On the transcriptional regulatory protein SrrA, the nanobody covers a helix with exposed hydrophobic side chains, the strand beside it, and parts of a second helix and a nearby loop. Acidic and basic residues border the hydrophobic patch. All structures and binding effects described here are computed rather than measured.

Target sequence: MGRTVLVVDDDPDVRELIAMSMSVVGGWLVVEATGGLEAVEIARRRRPDLVVLDVTMPEVDGIATFHLLQQDPLTAGVPVVLLTAAQRVGVQSWFGLDVAGVLAKPFDPIQLPVLVEALLLDRGQAMAQEA

Starting nanobody: QVQLQESGGGLVQAGGSLRLSCAASGSISSFRSVDWDRQAPGKQRELVATINSSGLTIYADSVKGRFTISRDNAKNTVYLQMNSLKPEDTAVYYCNARNTRIGEPDVQYWGQGTQVTVSS

This is the structural model for those sequences.
């Protein structure tokens, strides 16, 4: 059974690098979106196992996109990893959001799937402990 | 609907060089990525190198510094320059291309492979 990731970024070069990293290196089946509203529609239709979501996008940014995903019962359970500039990884604007994690750009394309999978593993272990 | 044809394989002594070509029947500028994979007898296929539409590259650790992937959009061809070849590089080399549509999973196209044999 393949794992599907929805990669969301308005920058076509960065989006392609994320997609290449997750598919070629990480073995994920990749689906792409170019912005927040498109990402929500695709997530409803494709029901991905993961969303990798750029924070800075025009009109509907990554935080707004995350909230839209959480408001919809069809997509609320999908883990989300945010990508943001390195100096913003620890800032308060995503403090308290139920994201799987926040990772820096620029990233090493060989390491990105490793980091993403570690975040998903940690999330699954934390959820099992709360049971 | 897209056909890929590998060429440039052969027999070479250790330390030698080869250049593989992957010629596409259509425009390669529309592909998300073109990869070179290899499969040695009795082993699973592994990634060697990949190049995306904007020229960004990723290499397997085992080939980094020795192999270079490049593309020529005018000729619809992707190349793999292999230097400092080792017997461990002996394998059938395949190119594959990933086409993309926003909102849909990628579609892959594979070539038939070209044999590279590195003698010690």
């Amino acid at each position: 059974m393949g794992r599907t990731v929805l990669v969301v970024d308005d920058d076509p070069d960065v989006r392609e690098l994320i997609a290449m990293s997750m598919s070629v290196v990480g073995g994920w089946l990749v689906v792409e979106a170019t912005g927040g509203l498109e990402a929500v529609e695709i997530a409803r239709r494709r029901r991905p196992d993961l969303v990798v979501l750029d924070v800075t996008m025009p009109e509907v940014d990554g935080i707004a996109t995350f909230h839209l995903l959480q408001q919809d019962p069809l997509t609320a359970g999908v883990p989300v990893v945010l990508l943001t500039a390195a100096q913003r990884v620890g800032v308060q604007s995503w403090f308290g959001l139920d994201v799987a994690g926040v990772l820096a750009k620029p990233f090493d394309p060989i390491q990105l799937p490793v980091l993403v999978e570690a975040l998903l593993l940690d999330r699954g272990q934390a959820m099992a402990q709360e049971a | 609907q897209v056909q890929l044809q590998e060429s440039g394989g052969g027999l070479v002594q250790a330390g030698g060089s080869l250049r593989l070509s992957c010629a596409a029947s259509g425009s390669i500028s529309s592909f998300r990525s073109v990869d070179w994979d290899r499969q040695a007898p009795g082993k699973q296929r592994e990634l060697v190198a990949t190049i995306n539409s904007s020229g960004l590259t990723i290499y397997a650790d085992s080939v980094k510094g020795r192999f270079t992937i490049s593309r020529d959009n005018a000729k619809n061809t992707v190349y793999l320059q292999m230097n400092s070849l080792k017997p461990e590089d002996t394998a059938v080399y395949y190119c594959n291309a990933r086409n993309t549509r926003i909102g849909e999973p990628d579609v892959q196209y594979w070539g038939q492979g070209t044999q590279v044999t590195v003698s010690s």

Numbering runs sequentially along each chain and follows no antibody scheme. In the starting model, CDR1, CDR2 and framework Leu47 cover the target helix from Glu16 to Val25. CDR3 follows the target strand around Glu32 and reaches Arg46 on the second helix. Each design is built on, and compared with, the best so far, called the reference. Mutations are always in the nanobody.

## Design 1: Ser33→Thr

Ser33→Thr in CDR1 gives a large predicted loss. The serine only grazes target Val24, and with threonine the nanobody has no reliable placement. An added methyl group could crowd this setting, but the contacts do not explain so large an effect.

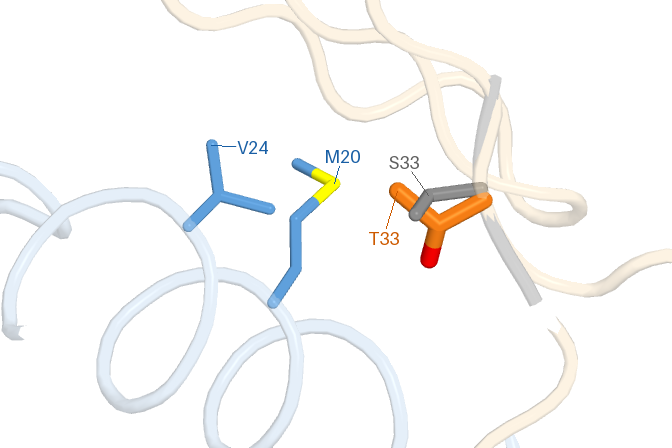
Ser33→Thr is overlaid on the reference pose near target Met20 and Val24, with the old side chain gray, the new one orange and the target blue. In every panel, a dashed line is a polar contact in that particular model; the description keeps to bonds found in a majority of the models.

## Design 2: Asp35→Glu + Arg98→Gly

Asp35→Glu + Arg98→Gly is predicted to be severely damaging. In the reference, Asp35 rests against target Val24, while Arg98 in CDR3 brushes target Ser23 and Val24. The variant yields no dependable complex. Lengthening one side chain and removing the other may spoil the fit around that valine, though their effects cannot be separated.

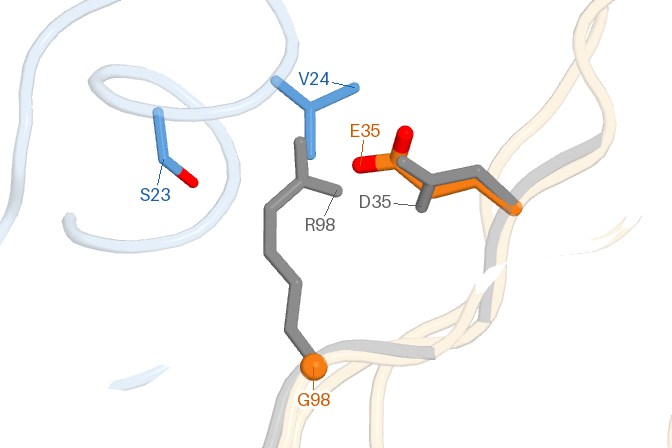
Asp35→Glu + Arg98→Gly is overlaid on the reference pose beside target Ser23 and Val24.

## Design 3: Ile51→Phe

A predicted loss follows from Ile51→Phe. Ile51 makes only marginal contact with target Met20, yet replacing it leaves the binding geometry uncertain. The effect may be indirect, with the larger ring disturbing the packing that supports CDR2.

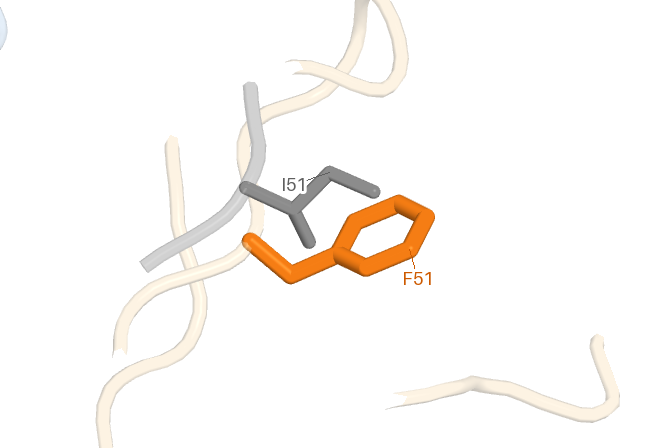
Ile51→Phe is shown with no target residue near enough to draw.

## Design 4: Ile58→Phe

Ile58→Phe brings a large predicted loss. Ile58 nestles among target Met20, Val25, Pro109 and Ile110, where helix meets loop, whereas the variant cannot be placed with confidence. Both side chains are hydrophobic, so the site probably selects for size and shape as well.

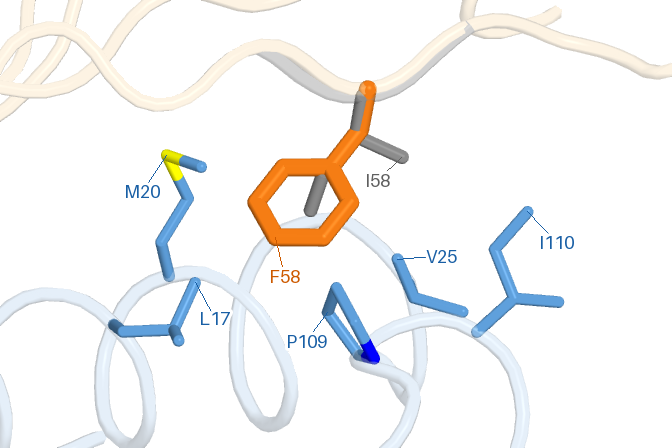
Ile58→Phe is overlaid on the reference pose among target Leu17, Met20, Val25, Pro109 and Ile110.

## Design 5: Thr50→Leu + Ser54→His + Ile102→Tyr

Thr50→Leu + Ser54→His + Ile102→Tyr is predicted to be damaging. Thr50 lies against target Met20 and Val24, Ile102 lies against target Glu32 and Thr34, and Ser54 has no consistent partner. Every replacement adds bulk, so crowding is plausible, but the variant's pose is unresolved and no single mutation can be blamed.

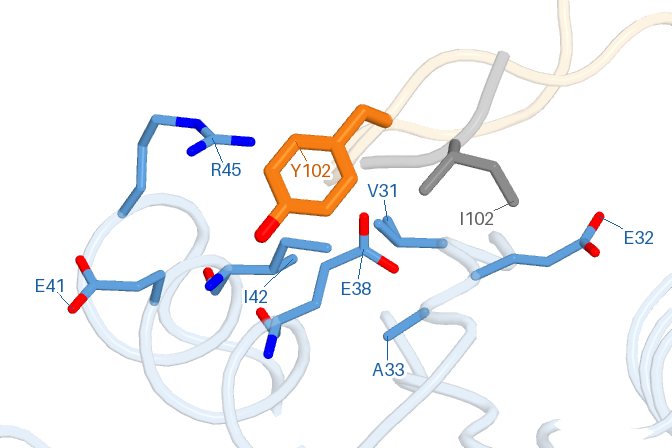
Ile102→Tyr is overlaid on the reference pose near target Glu32, Glu38, Ile42 and Arg45.

## Design 6: Ser54→Arg + Ile58→Thr

With Ser54→Arg + Ile58→Thr, the predicted loss is large. No convincing pose emerges. Ser54 has no steady contact to give up, while a smaller, more polar threonine would probably fill the hydrophobic site of Ile58 poorly. The arginine may also contribute. The starting nanobody remains the reference.

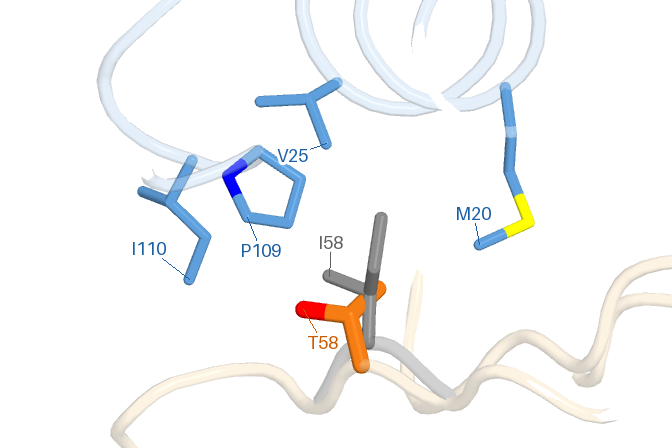
Ile58→Thr is overlaid on the reference pose beside target Met20, Val25, Pro109 and Ile110.

## Design 7: Ser33→Thr + Asp35→Ser + Leu56→Ile

Ser33→Thr + Asp35→Ser + Leu56→Ile gives a predicted gain and becomes the reference. Thr33 now presses on target Met20, Ser35 retains only a light touch on target Val24, and Ile56 meets target Leu17 as leucine did. Elsewhere, Thr50 loses its contact with target Met20, and nanobody Asp106 is no longer close to the like charge of target Glu32.

Ser33→Thr alone is a large predicted loss in design 1, so its effect appears to depend on the accompanying residues. The gain belongs to the combination.

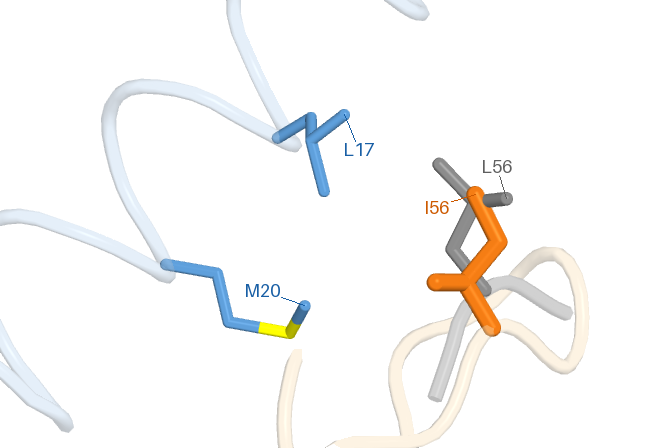
Leu56→Ile is shown beside target Leu17 and Met20.

## Design 8: Ser54→Asp

Ser54→Asp is predicted to be damaging. In the new reference, the serine skims target Asp13 and Glu16. Aspartate puts a negative charge near that glutamate, and the pose shifts: Ile56 and Ile58 pick up contacts on the target helix, but Arg32 leaves target Glu16 and Thr33 leaves target Met20. Charge repulsion is the likely cause.

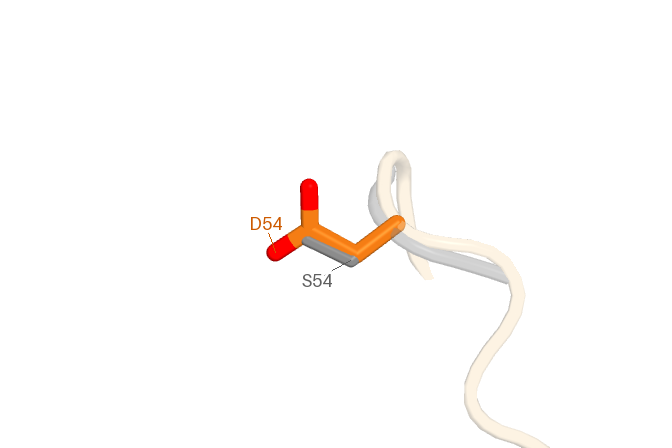
Ser54→Asp is shown with the reference overlaid on the new pose and no target residue near enough to draw.

## Design 9: Gly103→Arg

For Gly103→Arg, the result is a predicted loss. The glycine backbone hydrogen-bonds to the backbone of target Glu32, and also to target Arg45 and Arg46. Arginine gives up these bonds and brings its own positive charge close to the basic pair. Repulsion and a poorer backbone fit may both matter.

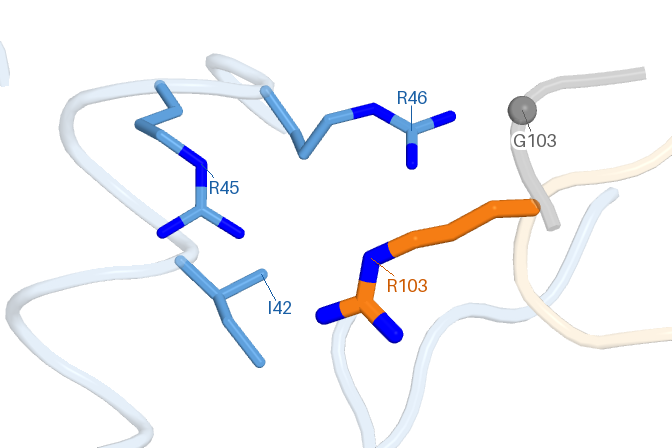
Gly103→Arg is shown near target Ile42, Arg45 and Arg46, with the reference overlaid on the new pose.

## Design 10: Ser35→Asp + Ser53→Arg

Ser35→Asp + Ser53→Arg is predicted to be advantageous, and both mutations enter the reference. The restored Asp35 sits against target Val24 again. Where Ser53 offers target Glu16 a hydrogen bond, Arg53 lies along it and forms a salt bridge. Nanobody Arg32 gives up its own bridge to that glutamate but also escapes the like charge of target Arg15. Arg32, Thr33 and Thr50 gain packing on target Ala19, Val24 and Met20, respectively.

A long, positive side chain suits this acidic end of the helix, although neither mutation is tested alone. Thr33 and Asp35 now coexist, so a simple clash between them cannot account for design 1.

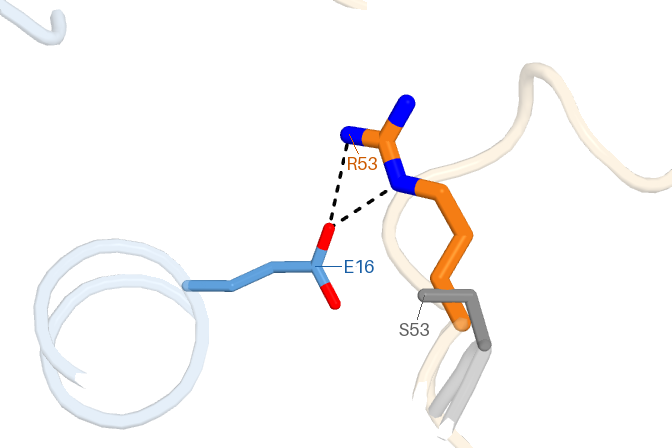
Ser53→Arg is shown beside target Glu16.

## Design 11: Arg32→Lys + Arg98→Asp + Gly103→Asn

A large predicted loss accompanies Arg32→Lys + Arg98→Asp + Gly103→Asn. In the reference, Arg32 touches target Glu16 and Ala19 and forms a salt bridge with target Glu32. Arg98 leans on target Ser23 and Val24, and Gly103 makes its backbone bonds. The variant has no trustworthy pose. Lysine's shorter reach, the charge reversal at 98 and a side chain at 103 could each contribute.

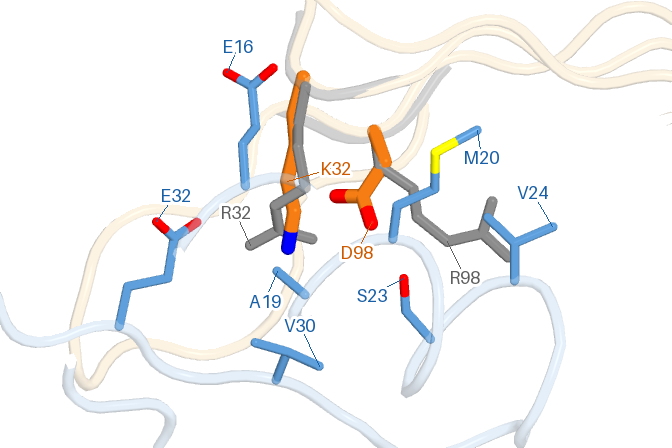
Arg32→Lys + Arg98→Asp is overlaid on the reference pose near target Glu16, Ala19, Ser23, Val24 and Glu32.

## Design 12: Arg53→His

Arg53→His is predicted to be strongly damaging. It removes the arginine that pairs with target Glu16, and the complex becomes poorly defined. Histidine is shorter and mostly neutral, so it probably cannot sustain the salt bridge, and its rigid ring may fit less easily than either serine or arginine.

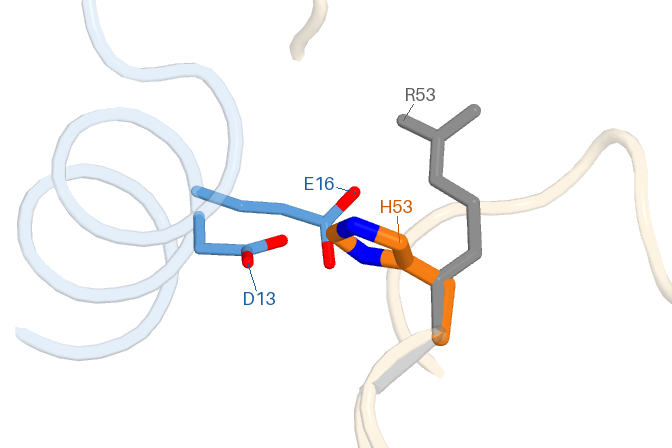
Arg53→His is overlaid on the reference pose near target Asp13 and Glu16.

## Design 13: Asn52→Lys + Ile56→Glu

Asn52→Lys + Ile56→Glu produces a large predicted loss. Asn52 and Ile56 cover target Met20 and Leu17, respectively, and the variant finds no reliable binding position. Both mutations bring charge to a hydrophobic surface, where the cost of shedding water probably goes unrepaid.

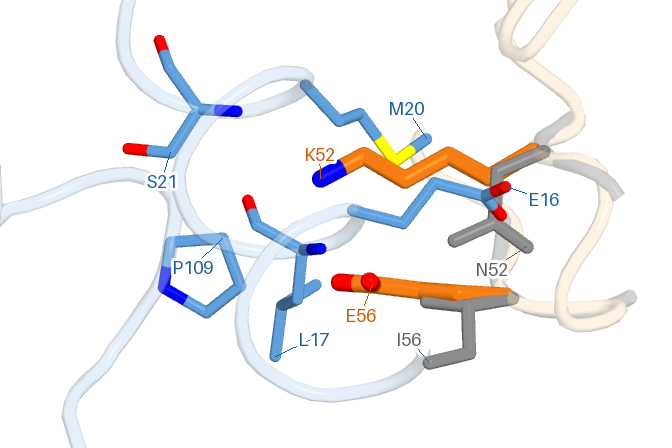
Asn52→Lys + Ile56→Glu is overlaid on the reference pose near target Glu16, Leu17 and Met20.

## Design 14: Asp106→Glu

Asp106→Glu yields a predicted gain and is carried into the reference. Asp106 lies against target Val30 and shares a backbone hydrogen bond with it. Glutamate keeps the bond, gives up the packing and adds a hydrogen bond to target Ser23. Since the charge is unchanged, the reach of the extra methylene group is the likely benefit.

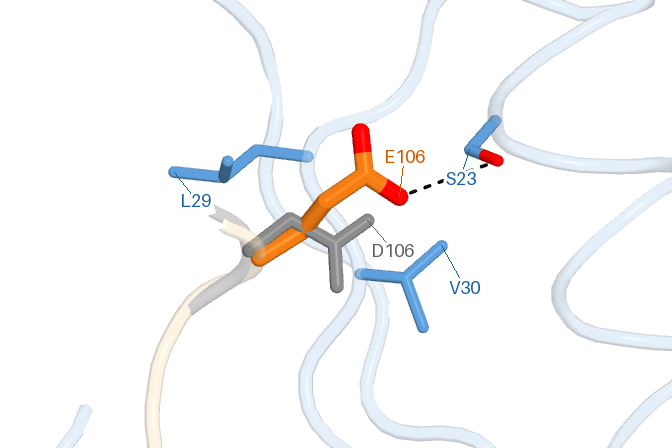
Asp106→Glu is shown beside target Ser23, Leu29 and Val30.

## Design 15: Asp35→Val + Gly103→His

Asp35→Val + Gly103→His is predicted to be severely damaging. Val35 still meets target Val24, but His103 loses the glycine's hydrogen bonds and merely brushes target Arg46. Nanobody Arg32 also loses its contacts with target Glu16, Ala19 and Ser23, while Ile56 and Ile58 gain packing. Disruption at 103 would agree with design 9, though a role for the valine cannot be excluded.

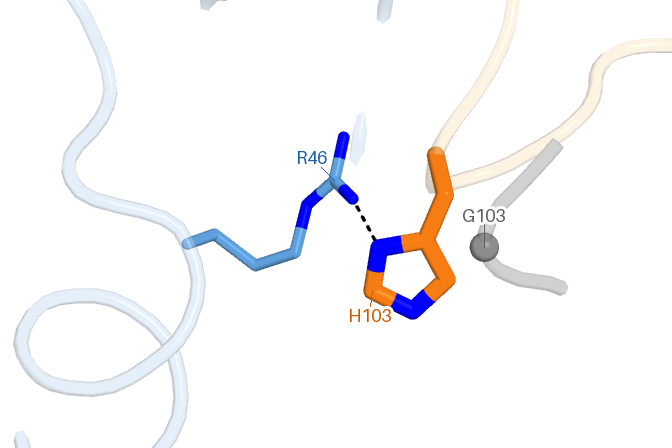
Gly103→His is shown near target Arg46, with the reference overlaid on the new pose.

## What SrrA asks of a binder

Design 14 ranks highest, with a large predicted gain over the start, from which it differs by Ser33→Thr + Ser53→Arg + Leu56→Ile + Asp106→Glu. Its interface is modelled with confidence.

Final nanobody: QVQLQESGGGLVQAGGSLRLSCAASGSISSFRTVDWDRQAPGKQRELVATINRSGITIYADSVKGRFTISRDNAKNTVYLQMNSLKPEDTAVYYCNARNTRIGEPEVQYWGQGTQVTVSS

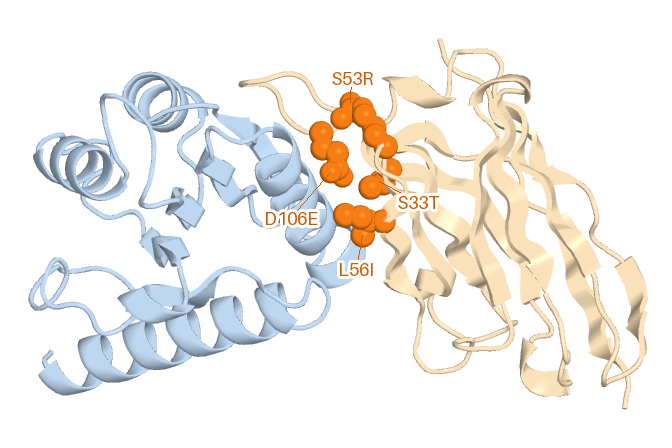
The whole final complex shows SrrA in pale blue and the nanobody in pale orange, with side chains that differ from the start as orange spheres.

The predictions favor compact side chains over target Met20 and Val24, supplied by nanobody Thr33, Asp35, Leu47, Thr50 and Asn52, with Arg98 alongside. Threonine at 33 is favored only in combination with other mutations. Aliphatic residues complete this core: Ile56 covers target Leu17, and Ile58 fits between the target's helix and loop.

Around the core, the predictions favor complementary charges, pairing nanobody Arg53 with target Glu16, nanobody Arg32 with target Glu32, and nanobody Glu104 with target Arg46. Along the target strand, they favor glycine at 103 for backbone hydrogen bonding, Ile102 and Pro105 for packing, and a glutamate at 106 long enough to reach target Ser23.

They disfavor phenylalanine at 51 or 58, histidine at 53, aspartate at 54 and every tested replacement of Gly103. Evidence from combined mutations alone also argues against introducing charge at 52 and 56 or replacing Arg98.